The binder covers a patch of β-sheet on small nuclear ribonucleoprotein G from Ascomycota, where hydrophobic side chains lie among charged and polar ones. Every structure and every effect on binding described here is predicted by computation, not measured.

Target sequence: MAPAQPELKKYLDKRLFVQLNGSRQVVGVLRGYDVFLNIVLDEAFEEKDGGQKVPLGMVAIRGNSVVMLEALERIGGDDRR

Starting minibinder, 91 residues: GRKRLEVISPEDIEKAIEIAKEVVEEAKKGGFTKVRLFEYEKDGEPVFSLFAAKTKDPDIEVVEGEFVLKGSKEEREEIAKRIEEVLAENQ

This is the structural model for those sequences.
């Protein structure tokens, strides 16, 4: 069975919650990715305990540090506000 | 600023090299440890971005520069190779 491609294409330009190793969490808008799941986020910030947000701007996150990705927007372009 | 967008034809590789050198210099002033080239798709077009790793958290790299290269896949790959050589020589 061929390996399944991650479905990151449908998340392009959508805000994601990204859980990293070490209990780190980043929120940002997906702008790009590669086959190793290295991802580029824009308007990114790291969420800290207590709701603190540390602005990061545009960042690349190493794929091997990503534990989980979750869309914070509906997929399919149903929210344009 | 740190995020900049340049549209560069393959014939203007010298401009891409100049941007790469500038980003490396800015990264050194900012205390970043490494700049790397990252190719990704944006709006159906390939984009090359130069990312610098912060000293404290190397898993999260800040984008320092961005440019869109036009041309065939082979032309873009050749330009990327030259940029990577510049990065290796200047870091």

Each mutant is compared with the parent sequence, the best design up to that point. The starting design has no reliable placement on the target.

## Mutant 1

With G1S, F38M and E41K, predicted affinity is higher. A defined complex appears: binder Met38, in strand 2, rests against target Asn38 and Val40, while binder Lys41 forms a backbone hydrogen bond with target Arg31. Ser1 makes no lasting contact. The strand substitutions are the likelier contributors, though neither is isolated. All three are carried forward.

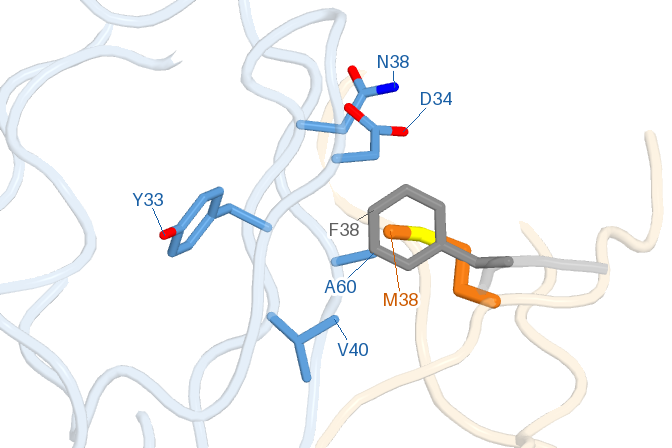
F38M near target Asn38 and Val40, with the old side chain gray, the new one orange and target residues blue. These views use one predicted model apiece and draw its polar contacts as dashes; the description keeps to bonds found in a majority of the models.

## Mutant 2

R36K, Y40Q and F51Q together are expected to reduce affinity greatly. In the parent sequence, Tyr40 and Phe51 both lie against target Val40 and Met58. The mutant cannot be placed reliably, perhaps because it gives up both rings at once.

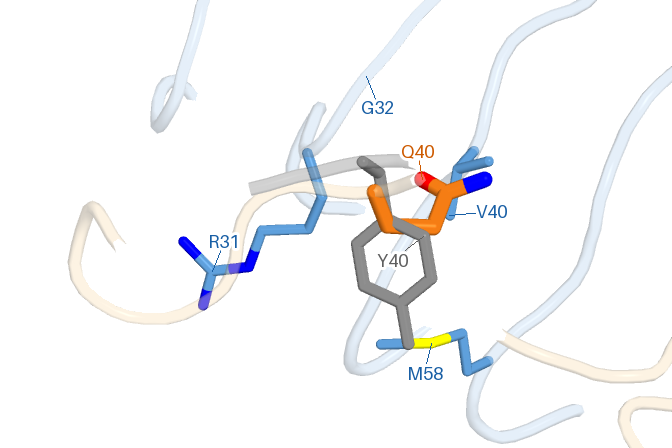
Y40Q overlaid on the earlier pose, near target Arg31, Val40 and Met58.

## Mutant 3

E61A is predicted to be harmful. Binder Glu61, in strand 4, pairs its backbone with target Ala60. Alanine could make the same hydrogen bond, so that contact does not explain why the binding mode becomes uncertain.

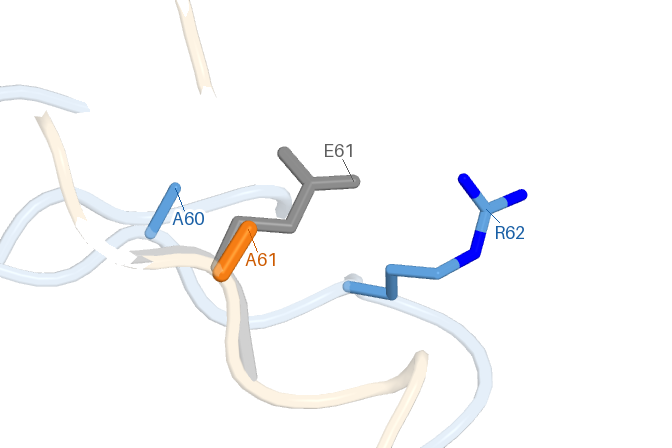
E61A beside target Ala60 and Arg62.

## Mutant 4

The combination of D57N, P58G and V62A scores below the parent sequence. The salt bridge from binder loop residue Asp57 to target Arg24 disappears, and the binder sits differently, with Gly58 hydrogen-bonded to the backbone of target Tyr33. A lost charge and a looser loop may encourage the shift.

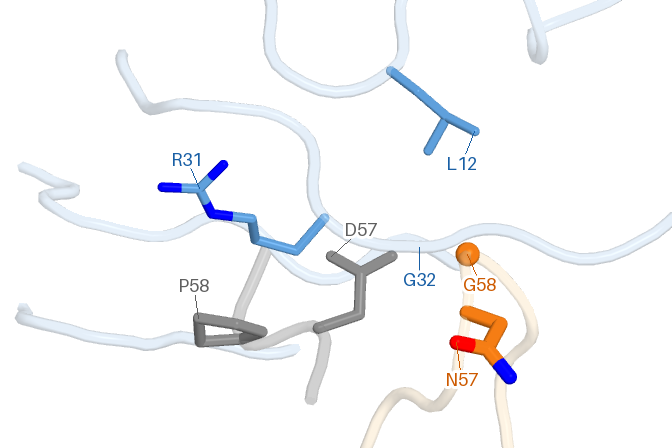
P58G and D57N near target Leu12, Arg31 and Gly32, with the old binder overlaid on the new pose.

## Mutant 5

Predicted affinity is lower with Y40F, K42Y and E61A. No dependable complex remains, leaving the contacts of binder position 40 with target Arg31, Val40 and Met58 in doubt. Since E61A is unfavorable alone, little can be concluded about its companions.

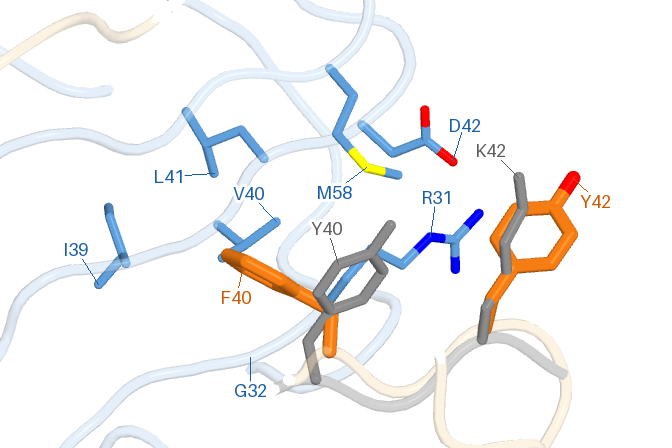
Y40F and K42Y overlaid on the earlier pose, near target Arg31, Val40 and Met58.

## Mutant 6

A mutant carrying F51Y, D59W and V63D is expected to be a much weaker binder. It has no settled position. Binder Asp59 had a salt bridge to target Arg24 and a hydrogen bond to Ser65, while binder Val63 lay against target Met58. Removing charge from the polar site and adding it to the nonpolar one may both be costly.

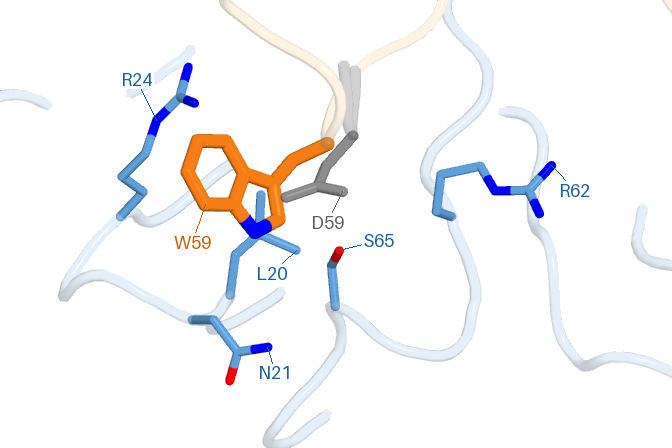
D59W near target Arg24, Arg62 and Ser65.

## Mutant 7

Together, R36A, F51L, D59S and I60F are predicted to be very harmful. Binder Ile60 had nestled among target Leu20, Leu56, Val59 and Ile61. A phenyl ring may fit poorly there, and serine cannot replace the salt bridge of Asp59. Placement becomes unreliable.

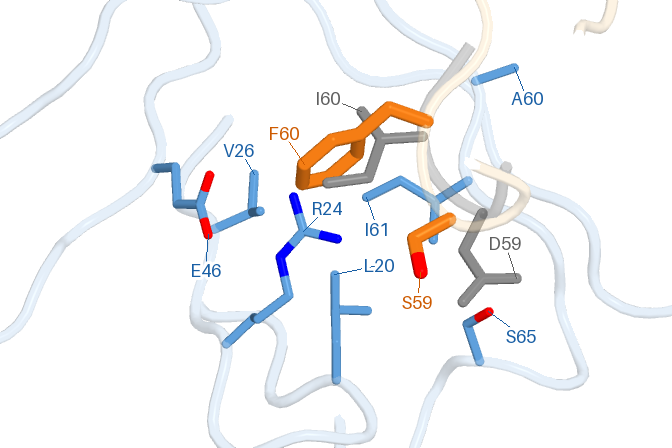
I60F and D59S near target Leu20, Arg24, Ile61 and Ser65.

## Mutant 8

With R2Y, R36K, F51Y and I60V, the design scores far below the parent sequence. No convincing complex emerges. Valine may underfill the hydrophobic site around target Leu20, and binder Tyr51 would bring a hydroxyl to a nonpolar surface, but these effects cannot be separated.

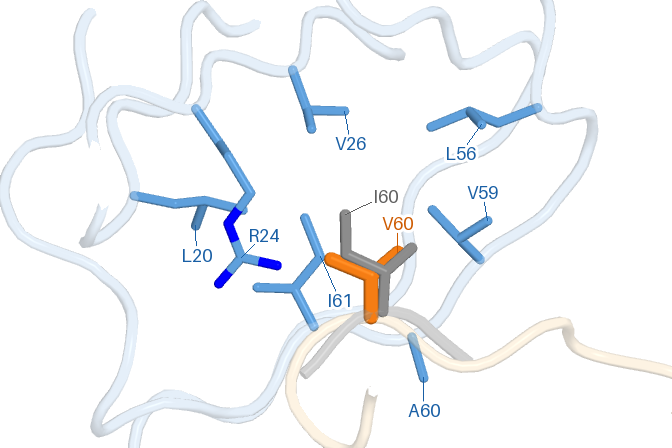
I60V among target Leu20, Leu56, Val59 and Ile61.

## Mutant 9

F51N is expected to enhance affinity greatly. Binder Phe51, in strand 3, covered target Val40, Met58, Val59 and Ala60, whereas asparagine only grazes Ala60. Elsewhere, binder Tyr40 gains contact with target Tyr33, and binder Glu66 with target Met58. The smaller residue may let neighboring strands settle onto the target, so a side chain rich in contacts need not be the best choice. F51N joins the parent sequence.

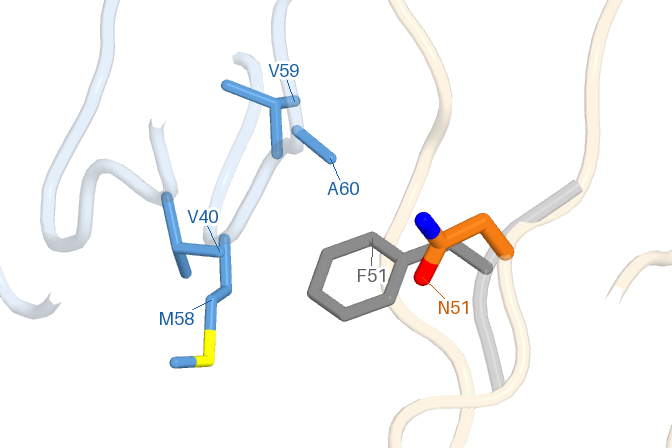
F51N facing target Val40, Met58, Val59 and Ala60.

## Mutant 10

Predicted affinity is much lower with E61G. The backbone hydrogen bond to target Ala60 survives, and binder Lys3 and Asn51 even gain packing, so the contacts do not explain the drop. Both glycine and alanine favor strands only weakly and lack glutamate's charge, which may matter near target Arg62.

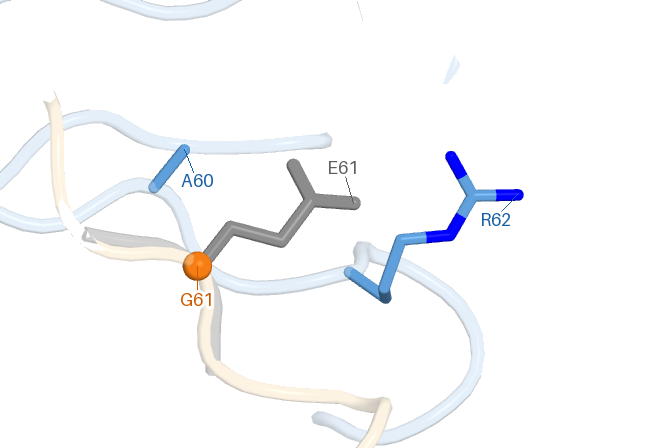
E61G beside target Ala60 and Arg62.

## Mutant 11

D59N, I60T and V63L are expected to make a far weaker binder. Its position becomes uncertain. Although sizes change little, Asn59 lacks the charge that paired with target Arg24, and Thr60 brings polarity toward target Leu20 and Val59. Leu63 also gives up the β-branching that suits a strand.

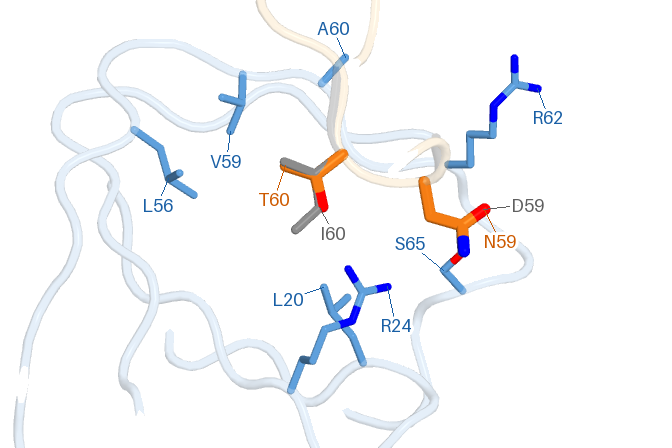
D59N and I60T near target Leu20, Arg24, Val59 and Ser65.

## Mutant 12

The set R4L, Y40R, D57W and D59L is predicted to be highly harmful. Both binder aspartates that paired with target Arg24 are gone, as is the ring lying along target Gly32, Tyr33, Asp34 and Val40. Either loss could account for the absence of a well-defined complex.

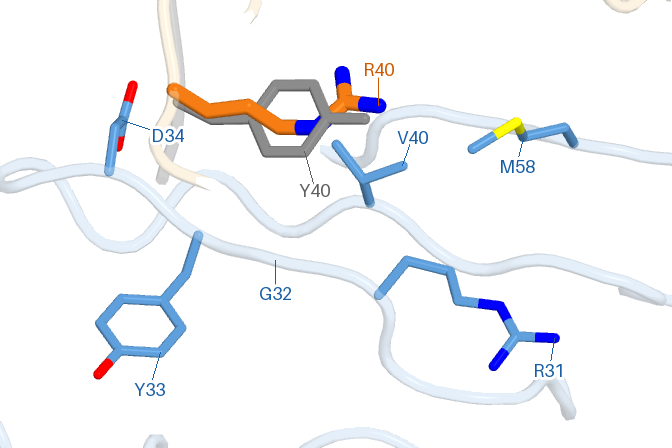
Y40R overlaid on the earlier pose, near target Gly32, Tyr33, Asp34 and Val40.

## Mutant 13

With R2M, K42Y, A53Y and E66N, the design is expected to be a stronger binder. Binder Lys42 only brushed target Arg31; tyrosine lies against it and hydrogen-bonds to target Asp13. Binder Met2 and Tyr53 make no persistent contact, and Asn66 has less contact with target Met58 than glutamate did.

Elsewhere, binder Ile60 gains contact with target Arg24 and Leu56, and binder Glu61 forms a salt bridge to target Arg62, while binder Asp59 loses its bridge to Arg24. K42Y is a plausible but unproven source of the gain. All four substitutions are kept.

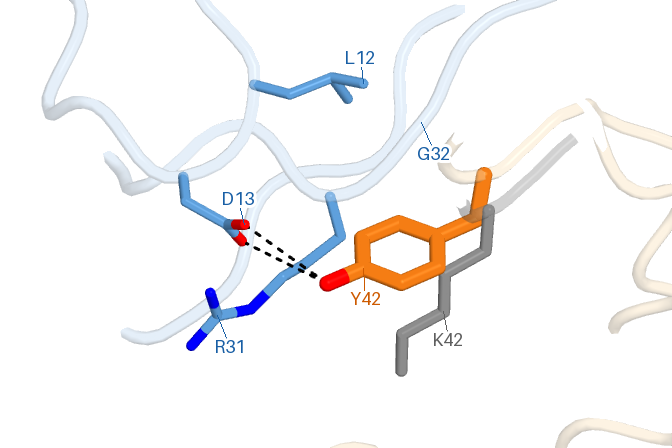
K42Y beside target Asp13 and Arg31.

## Mutant 14

G65K is predicted to be harmless, with no clear benefit. Neither residue at this strand 4 position engages the target steadily. Binder Met38 gains contact with target Asn38, but the parent sequence stays as it is.

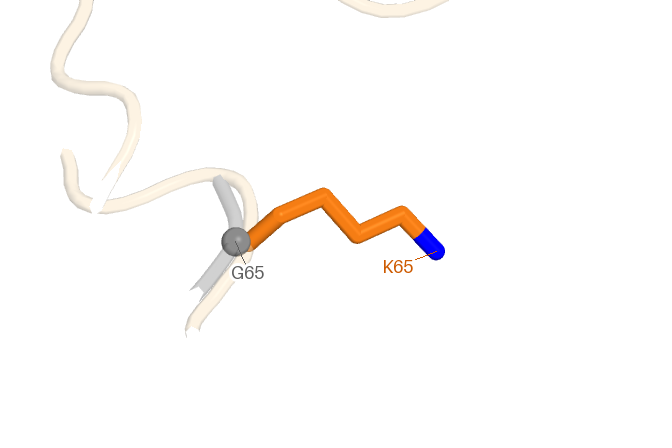
G65K, with no target residue close enough to draw.

## Mutant 15

Predicted affinity is essentially unchanged by R36K, which is not kept. Lysine, like arginine, holds a positive charge near target Arg62, so any repulsion presumably persists. This suggests that other substitutions caused the declines in mutants 2 and 8, although their parent sequence was different.

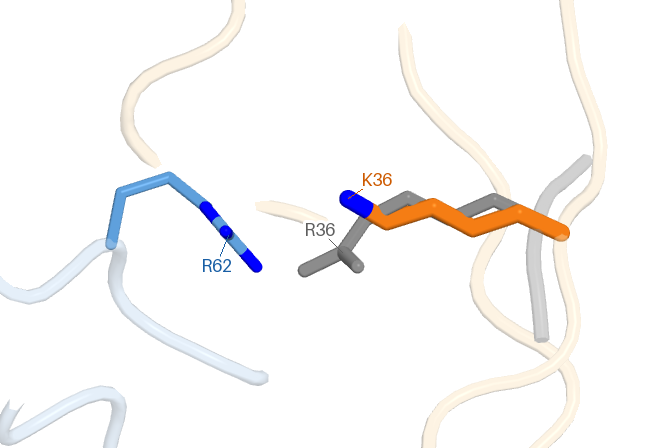
R36K near target Arg62.

## Mutant 16

Y40F, K41E and V62A are expected to reduce affinity sharply. The contacts give no explanation: binder Phe40 still meets target Gly32, Tyr33 and Val40, binder Glu41 keeps the backbone bond that Lys41 now makes to Tyr33, and binder Ala62 still skims target Met58 and Val59. The missing hydroxyl, reversed charge or lower strand propensity could each contribute.

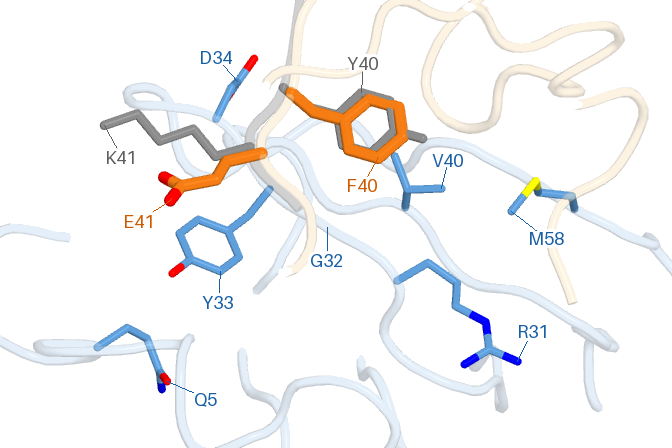
Y40F and K41E near target Arg31, Gly32, Tyr33 and Val40.

## Mutant 17

The mutant with Y40F, I60K and V62M scores far below the parent sequence. It lacks a trustworthy placement. Binder Lys60 would put a positive charge among target Leu20, Leu56 and Val59 and beside Arg24, a likely mismatch, though the other substitutions may share responsibility.

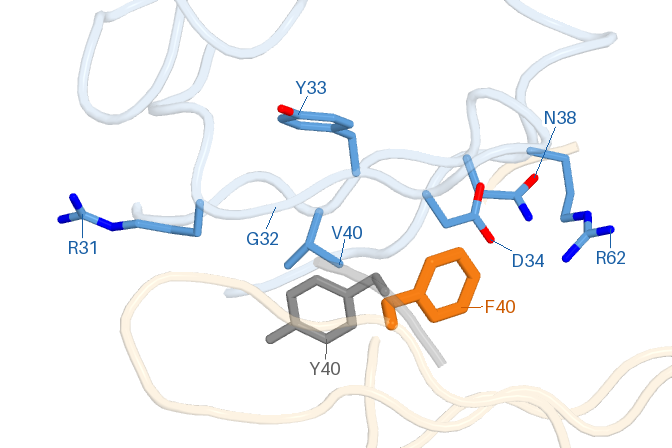
Y40F near target Gly32, Tyr33 and Val40.

## Mutant 18

V62K leaves predicted affinity about the same and is not adopted. Like valine, lysine makes only glancing contact with target Met58 and Val59, and it also grazes Leu56. Such a peripheral position probably leaves the charge in solvent.

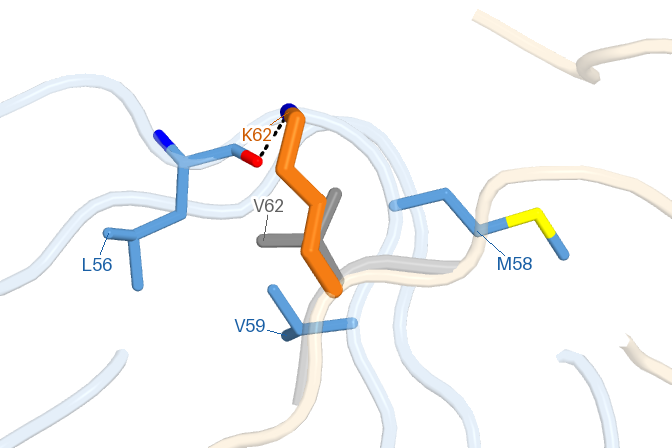
V62K near target Leu56, Met58 and Val59.

## What the target favors

The best design is mutant 13, which carries G1S, R2M, F38M, E41K, K42Y, F51N, A53Y and E66N. Its predicted affinity is far higher than that of the starting design, and its interface is modelled with confidence.

Final sequence: SMKRLEVISPEDIEKAIEIAKEVVEEAKKGGFTKVRLMEYKYDGEPVFSLNAYKTKDPDIEVVEGNFVLKGSKEEREEIAKRIEEVLAENQ

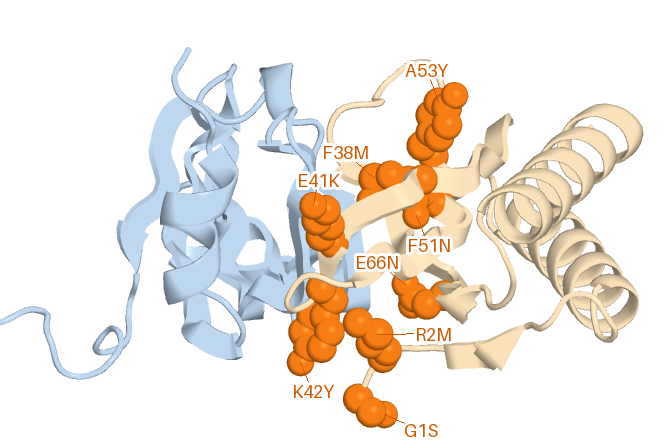
The final complex, with the target pale blue, the binder pale orange and side chains that differ from the start as orange spheres.

The predictions favor backbone pairing along two stretches of the target: binder Asp59, Glu61 and Val63 bond to target Arg62, Ala60 and Met58, respectively, and binder Lys41 bonds to target Tyr33. Along the first stretch, they favor branched hydrophobic side chains at binder positions 60 and 63, acids at 57 and 61 facing target Arg24 and Arg62, and aspartate at 59 beside target Ser65. Along the second, binder Tyr40 covers target Gly32, Tyr33 and Val40, while binder Tyr42 reaches target Asp13 and Arg31. Between them, binder Met38 rests on target Ala60, and position 51 does much better with the smaller asparagine than with phenylalanine.

The predictions argue against trimming binder Glu61 to alanine or glycine. They also disfavor replacing binder Tyr40, Asp57, Asp59, Ile60 or Val63, though that evidence comes only from combined substitutions. Lysine at binder position 36, 62 or 65 is tolerated without predicted gain.